Mutations in a minibinder against BdrN

The target was the bacterial protein BdrN.

Target sequence: MVWLNSNSAGKQNYLELRLNAPKGERILLDFNPLKTSDVPNWEAKWKDWHCYNNPLRIYLQDYEILLPYFKKIYPLVDASDGTLRQELDFCFDNWIEKNDWLKIIDEIENNLEHNLEHVSDSERKFLSDFIKWLKEALKYTTITVVEGNL

Starting binder sequence: SGRFWKRIRRLLKLLRDPDLSPDEKLDIIREVRNRLKKYMKRFILENADRPNDPEVQKEFREALERFQKIKEELREDFRKILKELREERRRQ

The two are predicted to dock like this:
Amino acid sequence: MVWLNSNSAGKQNYLELRLNAPKGERILLDFNPLKTSDVPNWEAKWKDWHCYNNPLRIYLQDYEILLPYFKKIYPLVDASDGTLRQELDFCFDNWIEKNDWLKIIDEIENNLEHNLEHVSDSERKFLSDFIKWLKEALKYTTITVVEGNL
Amino acid sequence: SGRFWKRIRRLLKLLRDPDLSPDEKLDIIREVRNRLKKYMKRFILENADRPNDPEVQKEFREALERFQKIKEELREDFRKILKELREERRRQ
């Protein structure tokens, strides 16, 4: 089941994508696809939108592997409120639209294909697993929310 | 209401308390974030039948402006806390 119903909201089974983050790391980002039928309206960010069954969880140290690719989509207009954002916010939700996600995927795939000499085999696998998860999510949503746990 | 915003400002002042650990400050950031989200959610739900009422619109705009200002303050405080946490981890 891709989407949980309202009685199961908050019972998501988070998938952790981990490489270097220590077991005690508390700072993380959750990647939560937004159900397409709820998007977009002015009330969407204030409803319970946590219904994707398997959102992705990435801890701070491992997000640093993604950082160069995230920098490529900023500044961007946040889909929840139309405000211009200069960078990812670890304290609040970041509503990122499919076209921006596709750009991140393209940048990652380009780097993987051109044999980047300073990216280790394990980092290449991490990036590959990230875009595999993201491509699956994009079959069901046009917005994936990146939620800081702060 | 004024009590809510006073509570938020009190919590924000705690983030500058040197006697609090970085972990305690992270918990305060989480509390501020959660309270802000609950406030805005409740405001929208309680006024859903009056979206065009000028008083509702004015109050929402004022709340949203305060919300945005607080978000910027939290981002800045988070950067400082993150720096402190990274320094603590290097010492261990």

All structures here were computed, and each effect reflects a model's rating of the interface, not a measurement.

The first design, L26M+D27N, was less likely to bind than the starting baseline, by the model. In the binder's second helix, L26 had rested against target I27 and L150, and D27 had formed a salt bridge with target R26. Asparagine lacks the charge for that bridge, but the model could not place the mutant reliably, and neither mutation could be singled out.

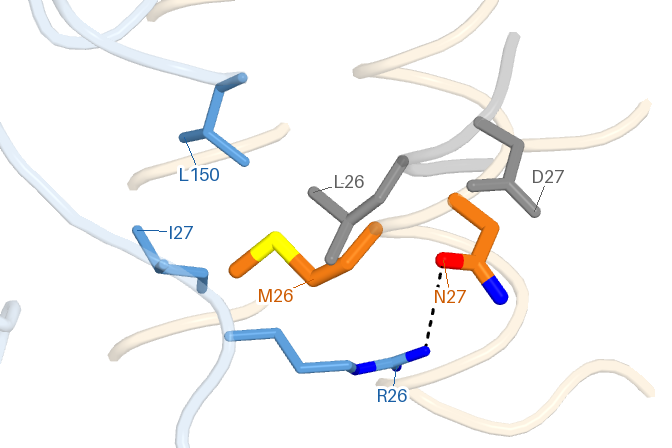
L26M+D27N beside target R26, I27 and L150, with old side chains in gray, new ones in orange and target residues in blue, as in the other close-ups. Each close-up shows one of several predicted models, with close polar atoms joined by dashes; the text counts only contacts that most of the models share.

R33Y, also in helix 2, was a predicted loss. The arginine had lain along target C91, F92, N149 and L150 and hydrogen-bonded to the backbone of G148 and L150. The mutant's placement was uncertain, but a rigid tyrosine probably could not match the reach and multiple hydrogen-bond donors of arginine.

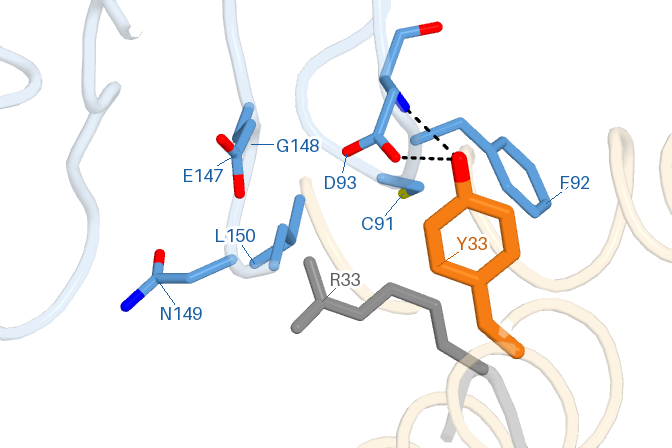
R33Y with target C91, F92, D93 and E147 through L150.

R30M+F67I left predicted binding about unchanged, and the baseline stayed. Binder R30 had hydrogen-bonded to the backbone of target N149 and touched L150, but sat near the like charge of target R26; the neutral methionine leaned on R26 instead. In helix 3, F67 had contacted target W46 and F92, whereas isoleucine made no consistent contact. The binder also settled differently, bringing its Q68 against target F92. Relief of repulsion may have offset the lost contacts.

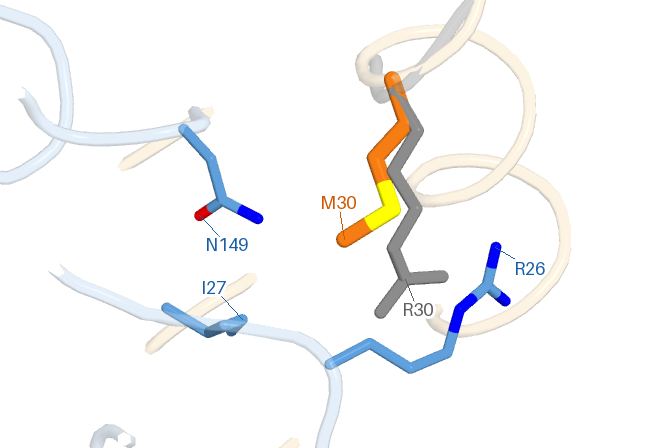
R30M near target R26, I27 and N149, with the old binder superimposed on the new pose.

L82A, in helix 3, was predicted to diminish binding. The leucine had only grazed target I27 and L60, and the mutant gave no dependable complex. Such light contacts did not readily explain the loss, though leucine may have helped support the binder's own helices.

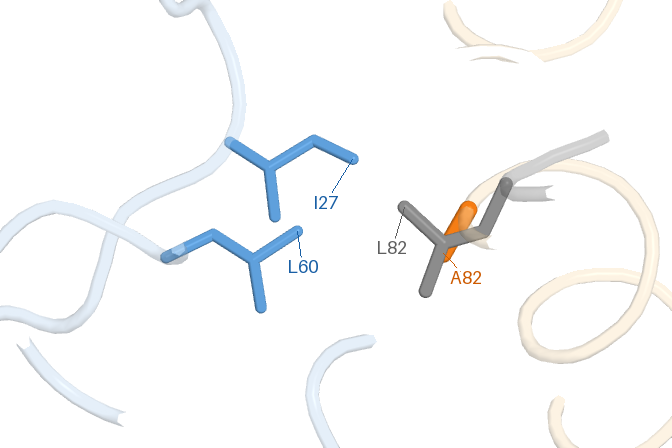
L82A near target I27 and L60.

With R33L+F78A, the binder was less likely to bind, by the model, and its position on the target was unresolved. Leucine could not supply the backbone hydrogen bonds of binder R33. Alanine removed the helix 3 ring that had nestled among target I27, F90, C91 and L150. Either change could have accounted for the loss.

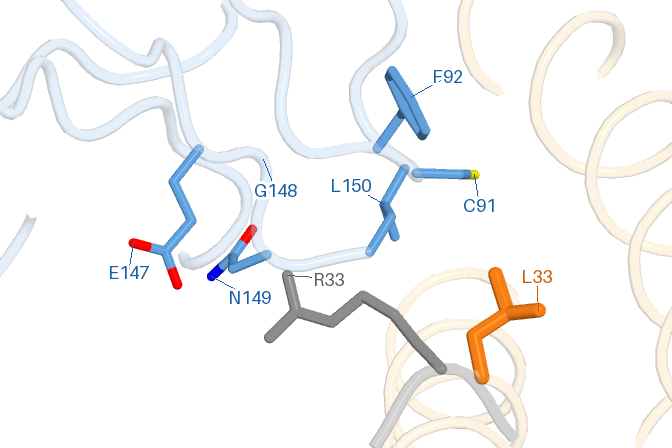
R33L with target C91, F92 and E147 through L150.

K41W brought a predicted loss. This helix 2 lysine had made only glancing contact with target W46 and D48, and the model found no convincing arrangement for the bulkier tryptophan design. The contacts left the cause unclear.

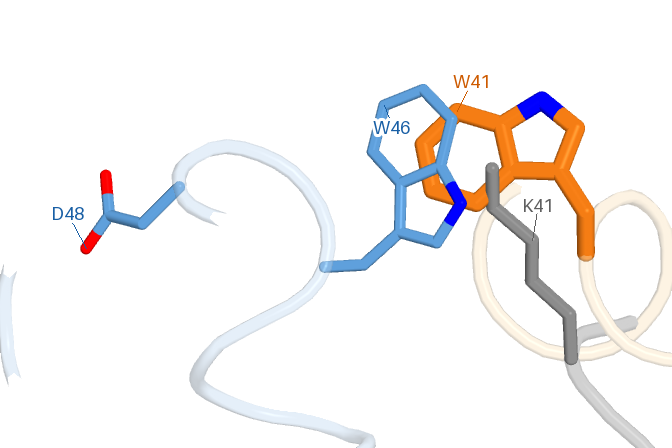
K41W near target W46 and D48.

R75K+L82A was predicted to diminish binding. In helix 3, R75 had formed a salt bridge with target E87, and L82 had brushed target I27 and L60. Lysine kept the positive charge, but the complex was too uncertain to show whether the bridge survived. Since L82A alone had already been unfavorable, the result said little about R75K.

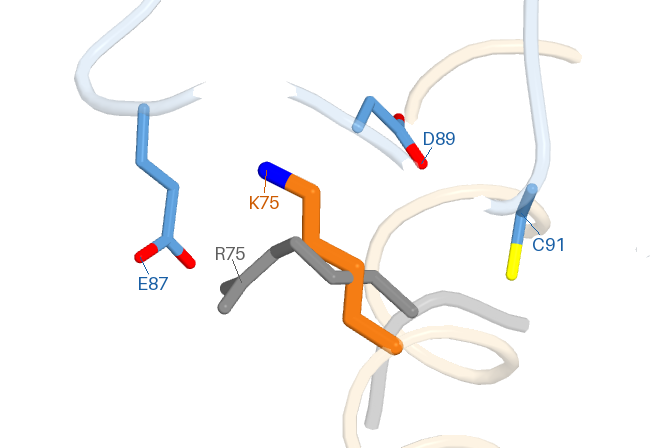
R75K near target E87, D89 and C91.

K71R was predicted to boost binding and became the baseline. The helix 3 lysine had touched target F92 while lying near the like charge of target R85. Arginine kept both features, but added salt bridges to target D81 and D89 and lay against R85 and D89. Its broad guanidinium group apparently reached acids that lysine had missed. Elsewhere, binder K37 gave up its bridge to target E147 and gained contact with W46.

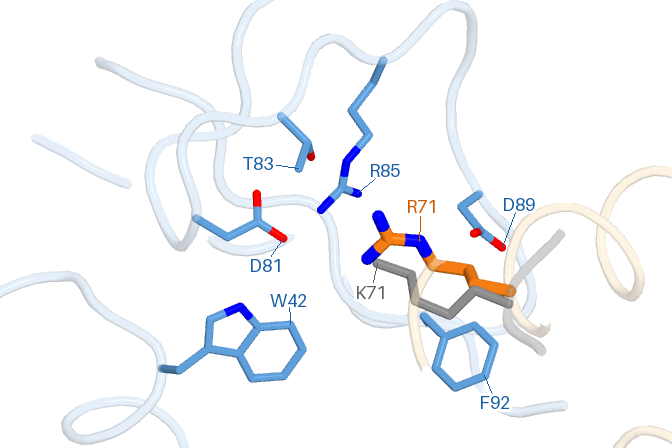
K71R with target W42, D81, T83, R85, D89 and F92.

F67T produced a large predicted loss. The phenylalanine had pressed against target F92, which threonine hardly reached. Binder R33 also lost contact with target F92, and binder K37 with target W46. A small, polar side chain seemed a poor match for this aromatic patch. Isoleucine had been tolerated alongside R30M, so hydrophobic character may have mattered more than the ring itself.

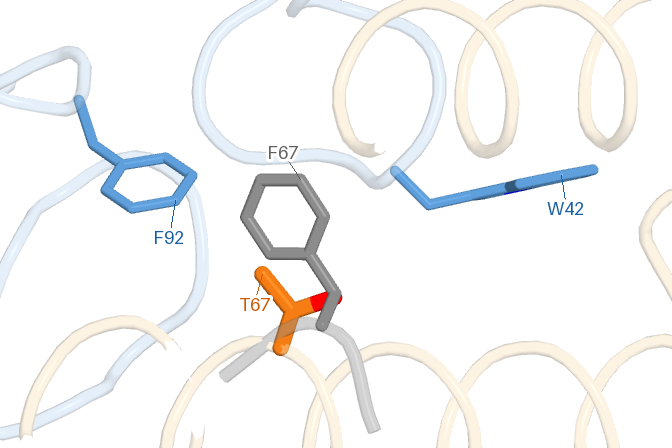
F67T near target W42 and F92.

I29Q+R71K was far less likely to bind, by the model. In helix 2, I29 had touched target C91, while the polar glutamine lay against L150 instead. Returning binder position 71 to lysine removed the bridges to target D81 and D89, leaving only the F92 contact. Binder R33 and L36 also came away from target F92. Undoing the earlier gain probably contributed, but the share due to I29Q was unknown.

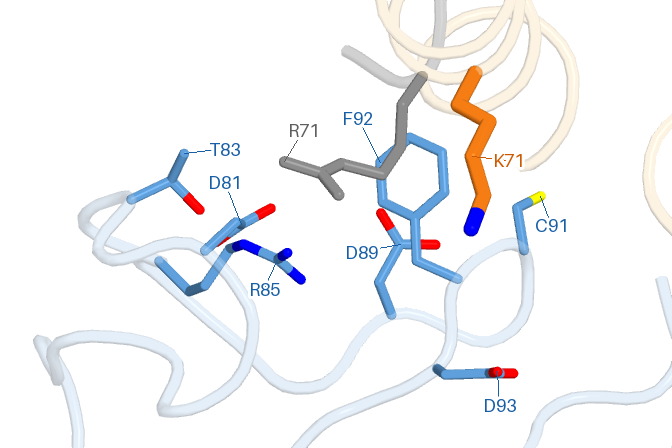
R71K with target D81, T83, R85, D89, C91, F92 and D93.

F67E+R79F was predicted to diminish binding sharply, and no trustworthy complex emerged. Both positions were in helix 3. Glutamate put a charge where F67 had met the ring of target F92, and phenylalanine could not keep the salt bridge from R79 to target E87. The loss fitted a dislike of polar residues at binder position 67, although the two effects were not separated.

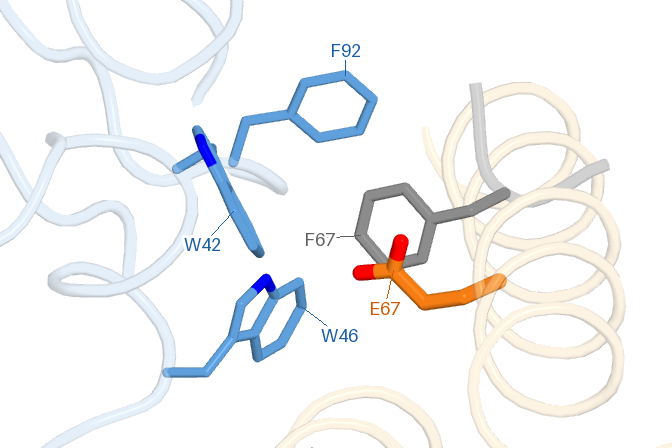
F67E near target W42, W46 and F92.

R75G gave a predicted gain and was carried forward. The arginine had lain against target E87 and formed a salt bridge with it, whereas glycine made no lasting contact with the target. The contacts did not explain the gain, especially as glycine tends to destabilize helices. The bridge was evidently dispensable in the model, perhaps because binder R79 also paired with E87.

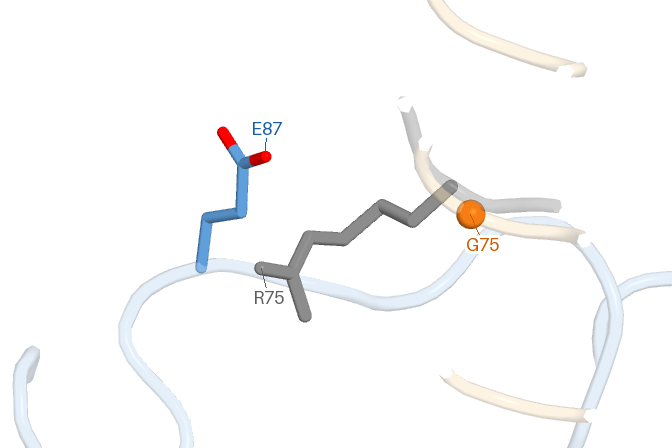
R75G beside target E87.

Adding I44V made the binder more likely to bind, by the model, and this design became the baseline. In helix 2, isoleucine and valine both contacted target W42, E43 and W46. Valine, shorter by one carbon, may have fitted more comfortably against the two tryptophans, but the unchanged contacts offered no clear explanation.

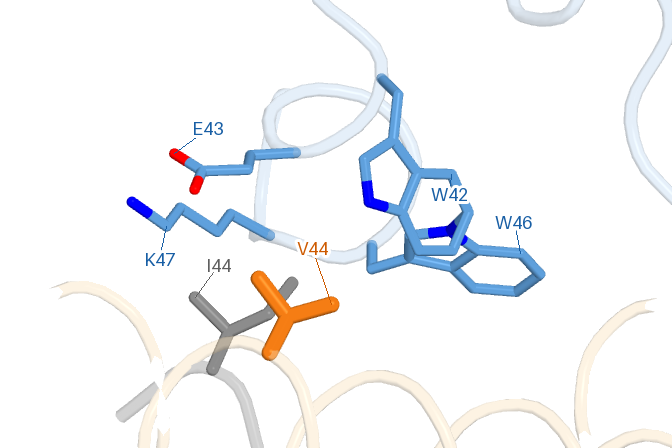
I44V with target W42, E43, W46 and K47.

L82F+R86H, both in helix 3, was a large predicted loss. Phenylalanine made fuller contact with target L60 than leucine had, but histidine scarcely reached target E64, with which R86 had formed a salt bridge. Binder I29 and F78 both lost contact with target C91, and binder L26 with target R26. The broken bridge, displacement by the larger ring, or both may have been responsible.

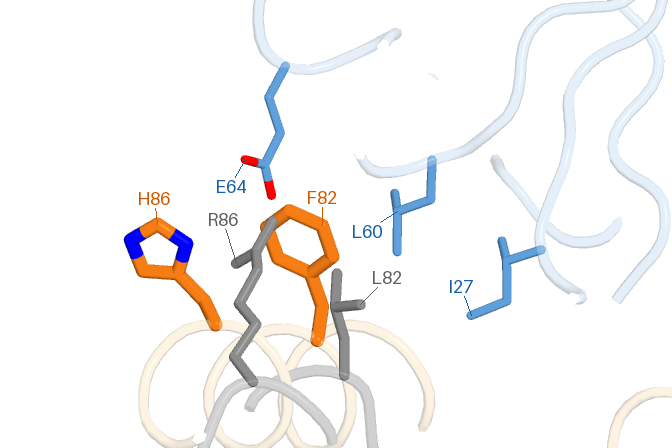
L82F+R86H near target I27, L60 and E64.

R30E was predicted to diminish binding. Glutamate turned the like-charge pairing with target R26 into a salt bridge, but gave up the arginine's contact with target L150 and its hydrogen bond to that residue's backbone. Although binder R33 picked up a bond to the same backbone, binder I29 lost target C91. The new bridge seemed to add too little, perhaps because binder D23 and D27 already paired with target R26.

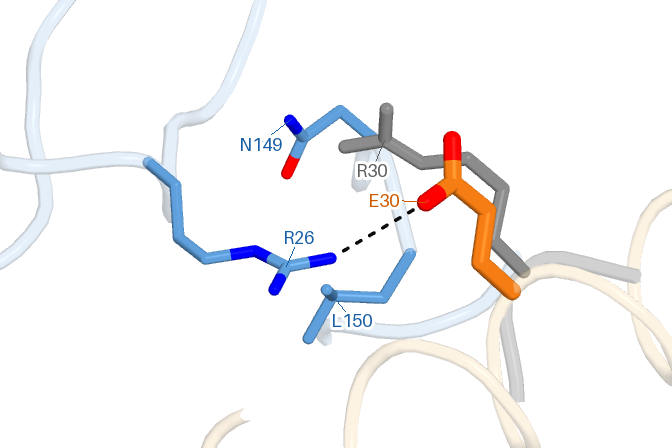
R30E with target R26, N149 and L150.

P51K+F60Y was a predicted gain, and both mutations entered the baseline. Binder P51, in the loop between helices 2 and 3, had made no regular target contact; lysine lay against target W42 and formed a salt bridge with target E43. In helix 3, tyrosine kept the contact of F60 with target W42 and added a hydrogen bond to W46, as its hydroxyl allows. Binder F43 also came against target W42. Both mutations added polar interactions around the tryptophans, and neither could take sole credit.

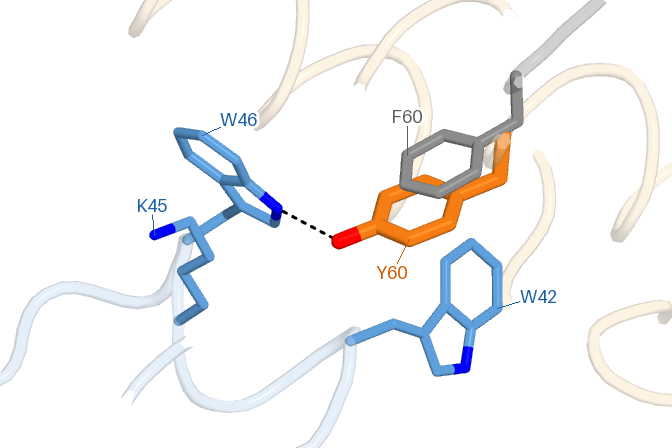
F60Y with target W42, K45 and W46.

L26K left the binder much less likely to bind, by the model. Lysine still touched target I27 and L150 but lost the leucine's contact with target R26. Binder D23 and D27 both lost their salt bridges to that arginine, and D23 its backbone hydrogen bond too. The added positive charge probably repelled target R26 or competed for its acidic partners.

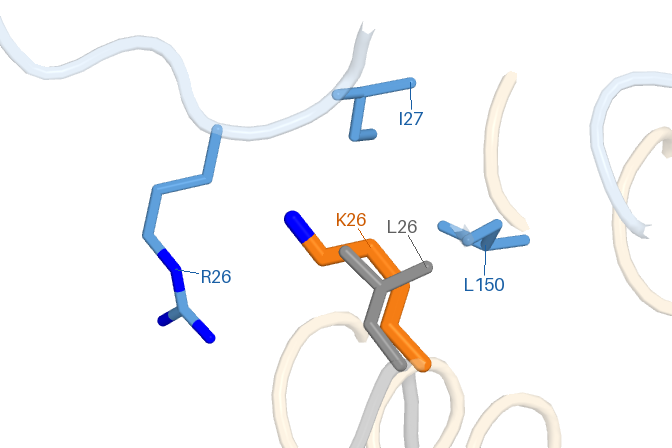
L26K with target R26, I27 and L150.

The best design overall carried I44V+P51K+F60Y+K71R+R75G. By the model, it was far more likely to bind than the starting binder, and its interface was predicted with confidence.

Final binder sequence: SGRFWKRIRRLLKLLRDPDLSPDEKLDIIREVRNRLKKYMKRFVLENADRKNDPEVQKEYREALERFQKIREELGEDFRKILKELREERRRQ

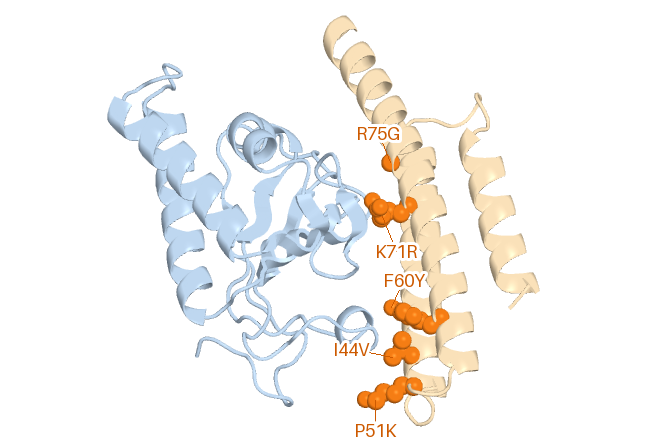
The final complex, with the target in pale blue, the binder in pale orange and side chains that differ from the start as orange spheres.

The predictions favored a hydrophobic center, with binder L36, F67 and L74 around target F92, and binder L26, I29 and F78 on the neighboring surface formed by target I27, F90, C91 and L150. At target W42 and W46, they favored nonpolar contact from binder M40, F43 and V56, a compact valine at 44, and the combination of K51 and Y60, which added a salt bridge and a hydrogen bond. Several of these positions were never varied alone, so their roles rested on the modelled contacts.

Around that center, the predictions favored long, basic side chains. Arginine was preferred at binder position 71, reaching target D89, and at 33, where it bonded to the target backbone and joined binder K37 in pairing with target D93 and E147. Binder R79 met target E87, while the acidic binder D23 and D27 held target R26.

The changes to avoid, by the model, were a positive charge at binder position 26, a small polar residue at 67, tyrosine at 33, tryptophan at 41 and alanine at 82. A salt bridge was no guarantee of a predicted gain: adding one through binder position 30 was unfavorable, while the glycine that removed one at 75 was favored.